The target is the CZB domain-containing protein from Oceanimonas.

Target sequence: MRQVIQRNAAVAFLEAVKLDHAVWKSDIYQRIEQQQFEQPVSTHTECRLGKWYYEGRGARLYSHLSSYRNLEGGHKRVHEQGALALTAFAAGEVEEGLACLQAMEAASLDVTRQLEALGGEAIDAA

Starting binder, a nanobody, numbered sequentially along the chain: DVQLVESGGGLVQAGGSLGLSCAASGTIPLIVAAGWYRQAPGKQREMVATSDVLGKINYADSAKGRFTISRDNAKNTVYLQMNSLKPEDTAVYYCNYAILFPLAGIVNYWGQGTQVTVSS

This is the structural model for those sequences.
Amino acid sequence: MRQVIQRNAAVAFLEAVKLDHAVWKSDIYQRIEQQQFEQPVSTHTECRLGKWYYEGRGARLYSHLSSYRNLEGGHKRVHEQGALALTAFAAGEVEEGLACLQAMEAASLDVTRQLEALGGEAIDAA
Amino acid sequence: DVQLVESGGGLVQAGGSLGLSCAASGTIPLIVAAGWYRQAPGKQREMVATSDVLGKINYADSAKGRFTISRDNAKNTVYLQMNSLKPEDTAVYYCNYAILFPLAGIVNYWGQGTQVTVSS
């Protein structure tokens, strides 16, 4: 009973993180369409996943799992490539900006895969 | 999916004017470019006017000074105002949208085409 409740809470958190990043990426696209490049975007350490990973229970509970350790690179790339896309479009570099968006989306897919794997590994470790 | 609805076109005498419009509907993550192309009988399709994601406009030499492209981003609609029309402007005019989808990349959508005929 307690293990099932903890598993469901972990799954719900991971789904909320996926939604957070979908919203974050949507903001990137909206800024490009509106040509609004002056406001910074949050870094990978400032979002809910980043806080959980570096400052929260993620490091304590899951740091031994490979899918947890594999999250950082892709997560950092999502935020970096999104910010680089905005920089490129602000400089009028459309082709570079589009390449950065595609790299951001590829990294986002990798993060989603690792979050799903983490959900499975967390269940098995329990 | 993306659907395009073109309007405008028809028969006009030389020196006259026509306006074309093309509305895109559906799920549209980012319009990379929108524009107008034309194809006269026996010729290749050629660019007339384009507007990119940053609002940079390009015109074919044959269109400069006579044609004006504009966009209404709220309606996802691109317009072509054609003035001082000449018989050599007679062609089928196609709207084009280049749209970036996160995983599919850039996909081009083409209208069905609208006939513009300029009589002498």

Every structure and every outcome below is computed; nobody has measured whether any of these designs binds.

## Trial 1: L100V

L100 sits in CDR3, and this replacement sends computed binding down sharply, so the starting design remains the current lead. L100 rests against the target's L101 and Q102. With V100, the model no longer places the binder on the target with any confidence. Valine is nonpolar too but smaller, so it may fill this spot less well.

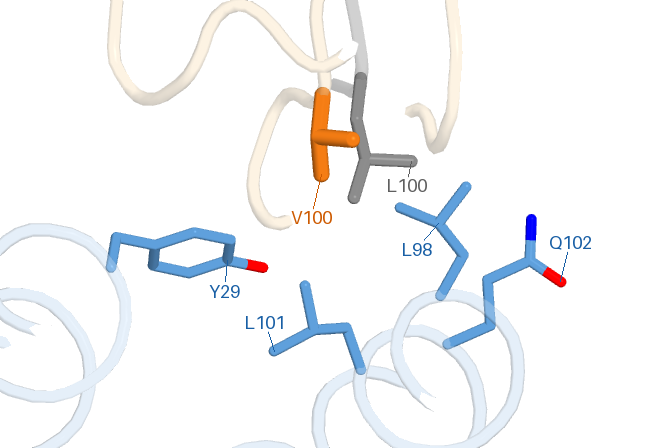
L100V, with the old side chain in gray, the new one in orange and the target's Y29, L98, L101 and Q102 in blue. Throughout, dashed lines are the polar contacts of just the one model drawn; some don't hold up in repeat predictions, and the text doesn't count them.

## Trial 2: L54H

Here the replacement is in CDR2, and computed binding again falls a long way; the lead stays as it was. L54 lies against the target's Q35, F89, G92 and V94, and its backbone hydrogen-bonds to Q35. With H54 no trustworthy placement remains. Histidine is more polar than leucine, which probably suits F89 and V94 poorly.

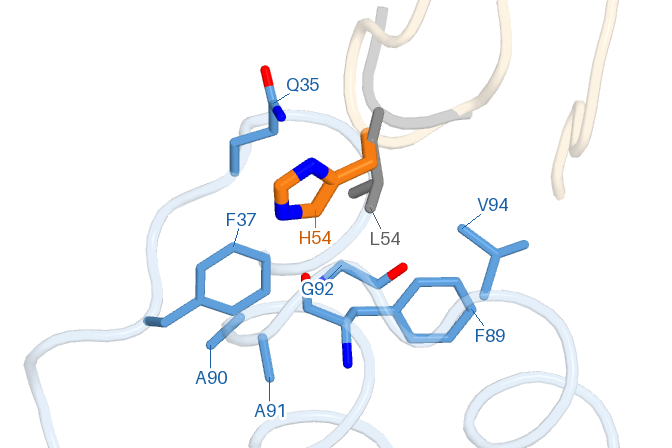
L54H, with the target's Q35, F37, F89, A90, A91, G92 and V94.

## Trial 3: L30I + V32I

Both replacements are in CDR1. Together they cause a large drop in computed binding, and the current lead is kept. L30 touches the target's Y29 and I32, while V32 touches L98. Afterwards the model cannot settle on a binding position. All the side chains involved are nonpolar, so polarity is not the issue; a change of side-chain shape may be, but the pair doesn't show which position matters more.

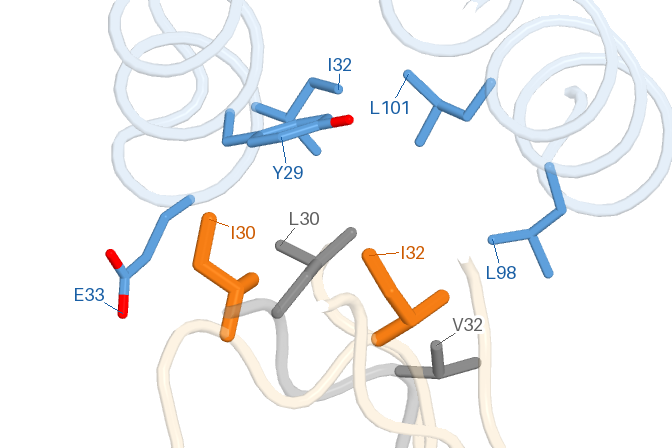
L30I + V32I, with the target's Y29, I32, E33, L98 and L101.

## Trial 4: V32I + L54R

V32I returns, now beside a CDR2 replacement. Down goes computed binding, far below the lead, which does not change. V32 had met the target's L98, and L54 had met Q35, F89, G92 and V94; neither set of contacts can be relied on in the new model. Arginine puts a positive charge where leucine faced largely nonpolar neighbors, a likely handicap, though V32I may share the blame.

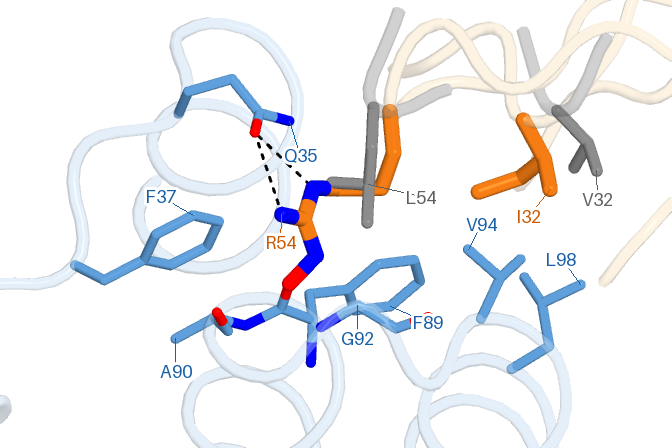
V32I + L54R, with the target's Q35, F37, F89, A90, G92, V94 and L98.

## Trial 5: G105V

G105 is in CDR3, and replacing it costs a great deal of computed binding. The lead holds. The glycine makes only slight contact with the target's Q102, so little is lost there directly, yet with V105 the predicted placement becomes unreliable. Glycine has no side chain beyond a hydrogen, and the added bulk of valine may not be accommodated.

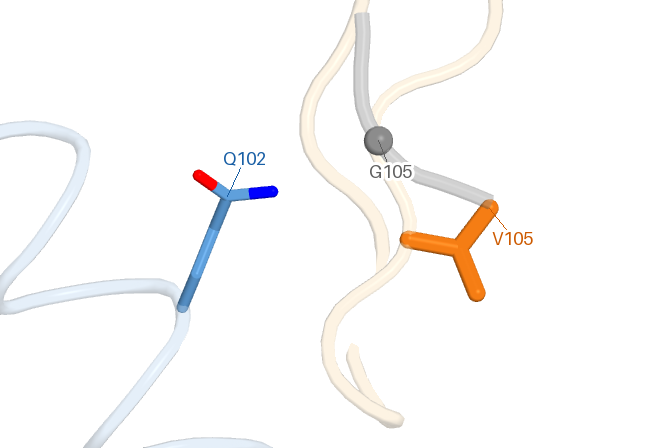
G105V, with the target's Q102.

## Trial 6: L100F

Position 100 comes up again, this time with a larger side chain. Computed binding goes up, and the design with F100 becomes the current lead. L100 reached the target's L101 and Q102; F100 keeps both and adds Y29 and L98. Elsewhere, the binder's L30 now touches E33 and its I106 touches L98. A large aromatic ring plausibly covers more of this mostly nonpolar patch than leucine does, which also fits the poor showing of the smaller valine.

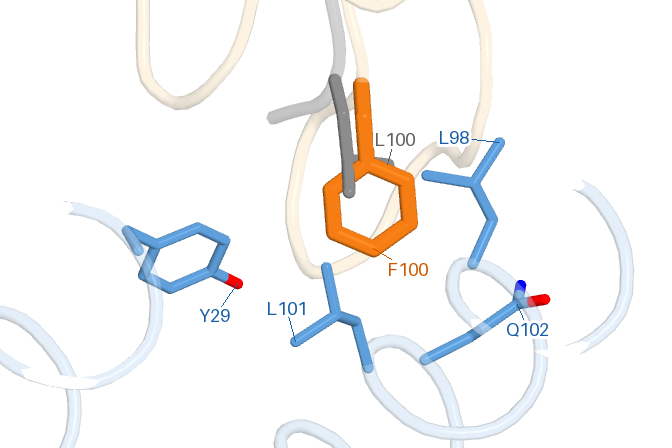
L100F, with the target's Y29, L98, L101 and Q102.

## Trial 7: L54D + G105L

One replacement is in CDR2, the other in CDR3. Computed binding drops far below the lead, so F100 is carried forward without them. Of L54's contacts, D54 keeps only the target's V94, and the backbone bond to Q35 is gone. L105 finds no steady partner. There are gains: V53's backbone now bonds to Q35, and N73's side chain bonds to the backbone of E33. But L30 loses E33 and I106 loses L98. A negative charge probably fits badly beside F89 and V94, although the pair leaves the share of G105L open.

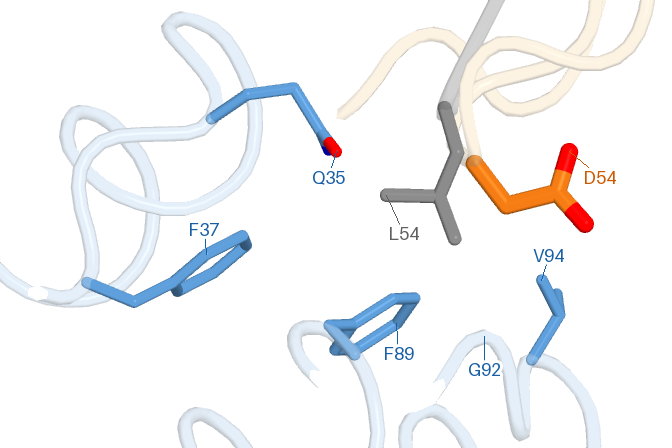
L54D, with the target's Q35, F37, F89, G92 and V94.

## Trial 8: N108D

This CDR3 replacement leaves computed binding about where it was, and the lead is unchanged. Neither N108 nor D108 has a steady contact with the target. The new negative charge seems to sit too far from the interface to matter much.

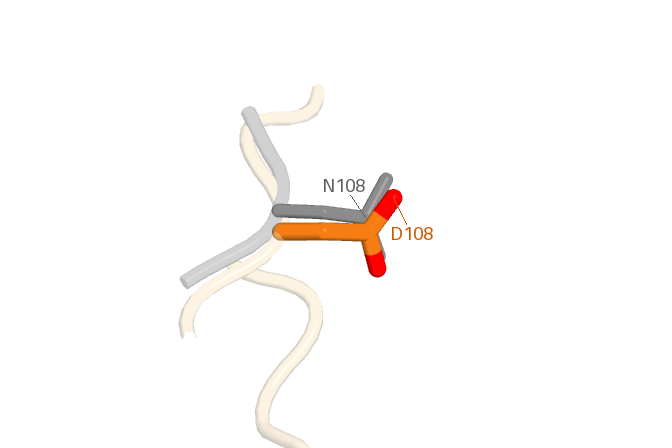
N108D, with no target residue close enough to be drawn.

## Trial 9: F101I + A104E

Two CDR3 replacements, and computed binding goes up. The design carrying F100, I101 and E104 is the new current lead. None of the four side chains, old or new, steadily touches the target. What changes is nearby: the binder's L103 now rests against the target's E105, while L30 gives up E33. The benefit may come through the loop itself, but the contacts don't settle that, nor which replacement helps.

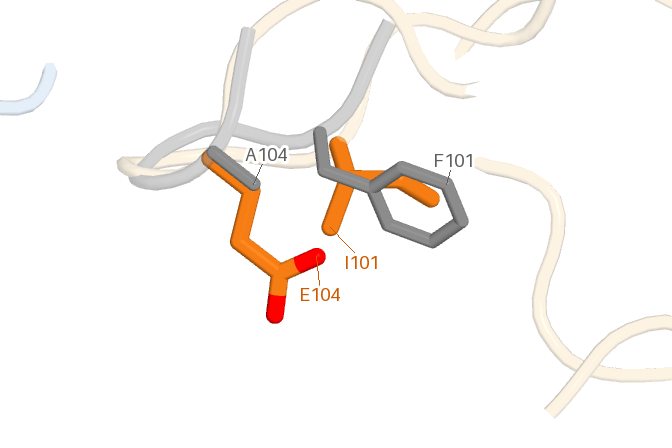
F101I + A104E, with no target residue close enough to be drawn.

## Trial 10: V32A + F100V

A CDR1 and a CDR3 residue both shrink here, and computed binding falls steeply; the lead is retained. V32 had covered the target's L98, and F100 had covered Y29, L98, L101 and Q102. No dependable placement survives. Less nonpolar surface is a reasonable explanation. V100 also does badly alone, in trial 1, but that leaves the effect of V32A unknown.

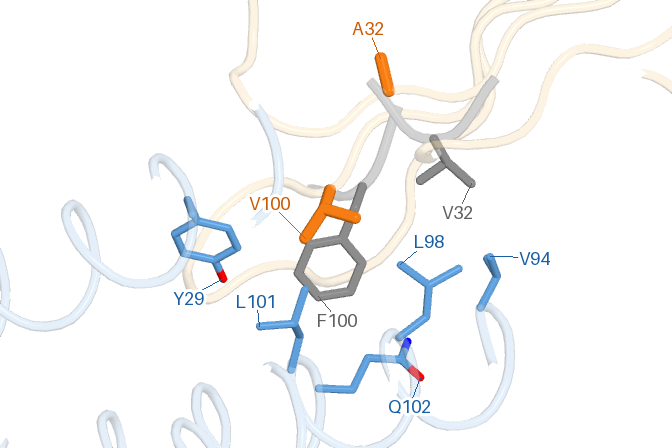
V32A + F100V, with the target's Y29, V94, L98, L101 and Q102.

## Trial 11: L54F

At position 54 in CDR2, phenylalanine brings computed binding down, though less drastically than the other replacements seen there. The lead stays. F54 still touches the target's Q35, F89, G92 and V94, but the backbone bond to Q35 disappears, and the neighboring V53 loses F89 and V94. The larger ring may crowd V53 out.

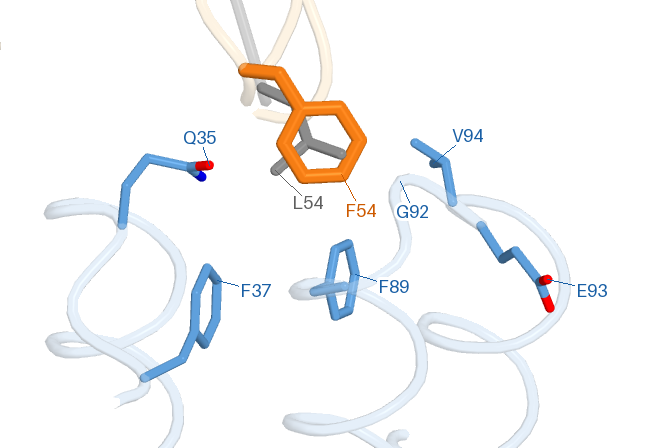
L54F, with the target's Q35, F37, F89, G92, E93 and V94.

## Trial 12: V107E

Computed binding hardly moves with this CDR3 replacement, and the current lead is kept. V107 has no steady contact with the target, and neither does E107. The backbone of the binder's I101 picks up a hydrogen bond to the target's Q102, yet no clear gain follows: one extra bond in a model need not improve the prediction.

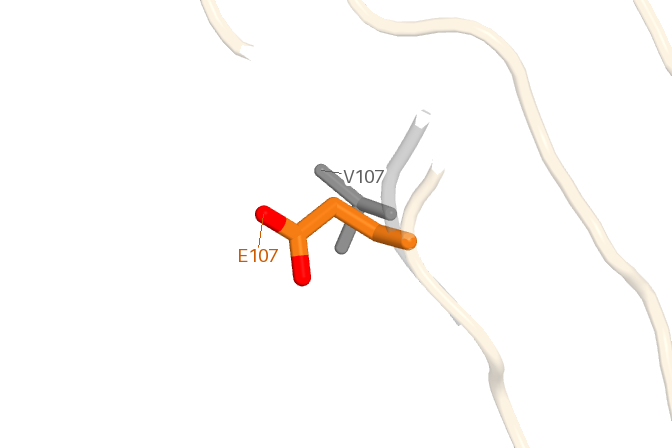
V107E, with no target residue close enough to be drawn.

## Trial 13: P29I + N108D

N108D is back, joined by a replacement in CDR1. The result is roughly level with the lead, which does not change. P29 only grazes the target's Y29; I29 lies firmly against it. Position 108 still has no steady contact. The added nonpolar contact at the edge of CDR1 appears to be worth little in computed binding.

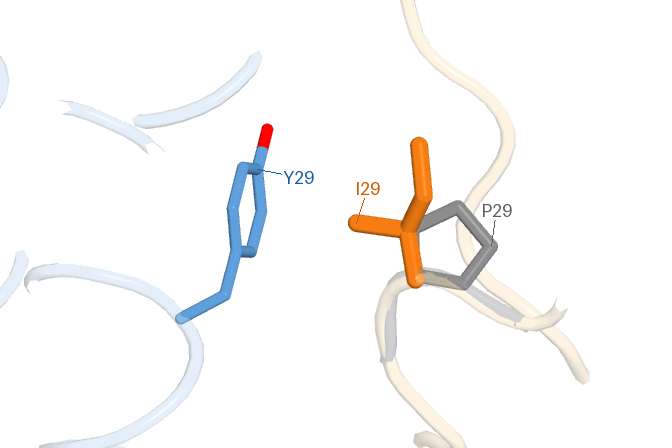
P29I, with the target's Y29.

## Trial 14: V53A + F100N

These replacements, in CDR2 and CDR3, take computed binding far down, and the lead stands. V53 had touched the target's F89 and V94, and F100 had touched Y29, L98, L101 and Q102. The model now offers no believable placement. Alanine is smaller than valine, and asparagine is both smaller and more polar than phenylalanine; either loss could contribute, and the pair cannot divide them.

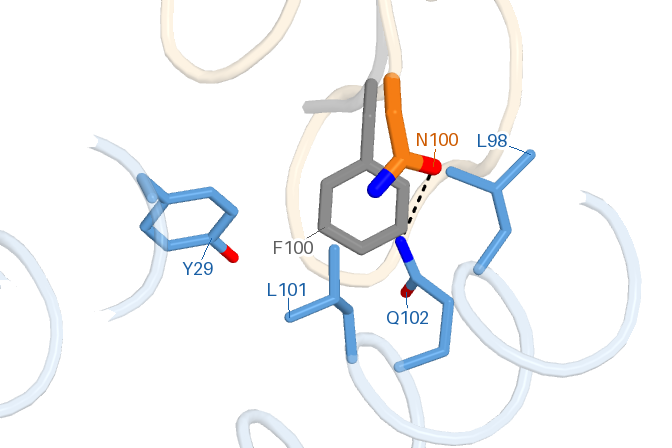
F100N, with the target's Y29, L98, L101 and Q102.

## Trial 15: L103K

With lysine at position 103 in CDR3, computed binding goes down, and the lead is not replaced. L103 rests against the target's E105. One might expect a positive lysine to pair with that negative glutamate, but in the model K103 leaves E105 and makes only faint contact with L109. The lost contact probably outweighs any benefit from charge.

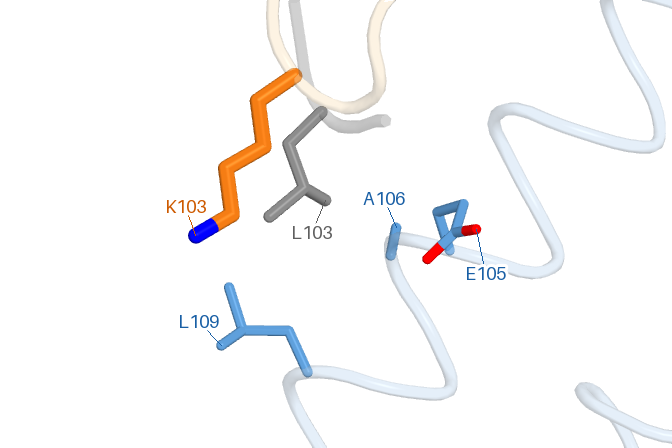
L103K, with the target's E105, A106 and L109.

## Trial 16: P29I + A33S

Both replacements are in CDR1, and computed binding stays about the same, so the lead carries on. I29 again gains a firm contact with the target's Y29, and again it brings no clear advantage. Neither A33 nor S33 steadily touches the target, which fits the small effect of adding a hydroxyl group there.

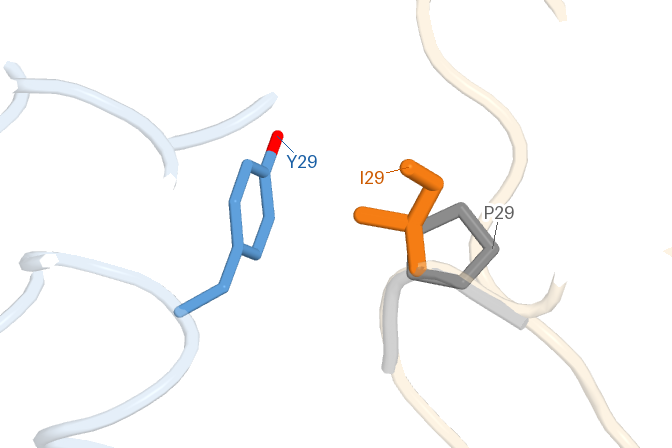
P29I, with the target's Y29.

## Trial 17: V53P + L54F

Two neighbors in CDR2 change, and computed binding falls heavily; the lead is kept. P53 gains a backbone bond to the target's Q35 but gives up V53's contacts with F89 and V94. F54 touches Q35, F37, F89 and V94, without G92 or its own backbone bond to Q35. L54F alone does less harm against this same lead, so adding V53P makes matters worse, perhaps because those nonpolar contacts go.

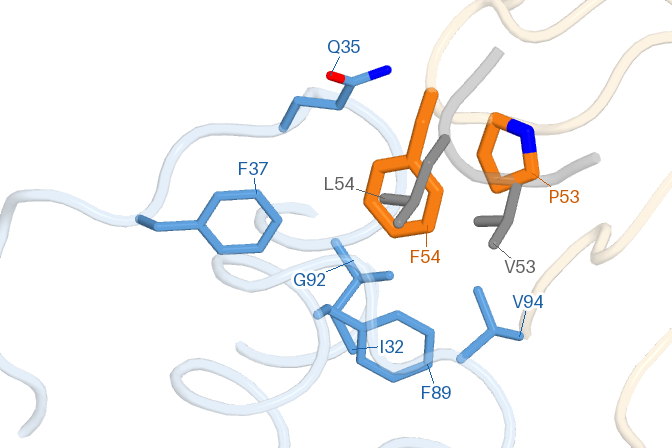
V53P + L54F, with the target's I32, Q35, F37, F89, G92 and V94.

## The best design

The overall best is the lead from trial 9, which differs from the start by L100F + F101I + A104E. Its computed binding is far above that of the starting design, and its predicted interface is confident.

Final binder sequence: DVQLVESGGGLVQAGGSLGLSCAASGTIPLIVAAGWYRQAPGKQREMVATSDVLGKINYADSAKGRFTISRDNAKNTVYLQMNSLKPEDTAVYYCNYAIFIPLEGIVNYWGQGTQVTVSS

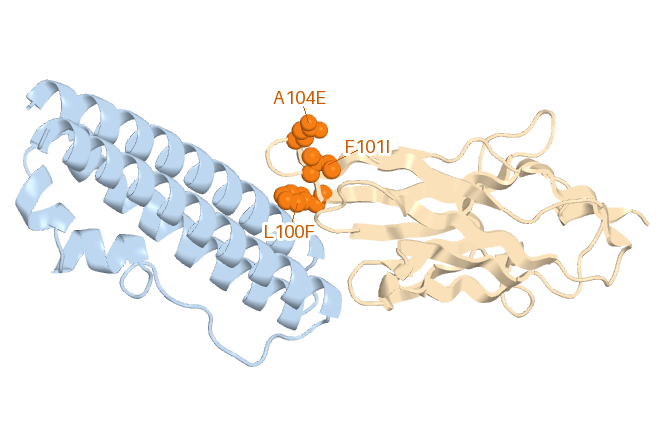
The whole final complex, with the target in pale blue, the binder in pale orange and the side chains that differ from the start as orange spheres.

## What this target wants from a binder

The predictions favor a nonpolar binding surface built from all three CDRs. Position 100 is the clearest case. It wants a large aromatic side chain against the target's Y29, L98, L101 and Q102: phenylalanine beats leucine, valine fails alone, and valine and asparagine each fail within pairs.

Position 54 favors leucine, which combines nonpolar contact with F89 and V94 and a backbone bond to Q35. Histidine and phenylalanine both lose ground alone, and arginine and aspartate do so in pairs. Beside it, V53 is best left as valine: proline deepens the loss when F54 is present, while alanine has been tried only alongside F100N.

In CDR1, L30 and V32 supply nonpolar contacts to Y29, I32 and L98. Every change there comes in a losing pair, so keeping them is prudent rather than proven. In CDR3, L103 suits the spot by E105 better than lysine does, despite the glutamate's charge. G105 should stay small: valine fails alone, and leucine fails in a pair.

Positions 29, 33, 107 and 108 tolerate the changes tried, which makes them places for adjusting other properties rather than for seeking stronger predicted binding. I101 and E104 help as a pair without touching the target, for reasons the contacts leave open.

Above all, avoid putting charged or polar groups against F89 and V94, or shrinking the side chain that covers L98 and L101. And don't count contacts alone: a new one, as at position 29, may add nothing to computed binding.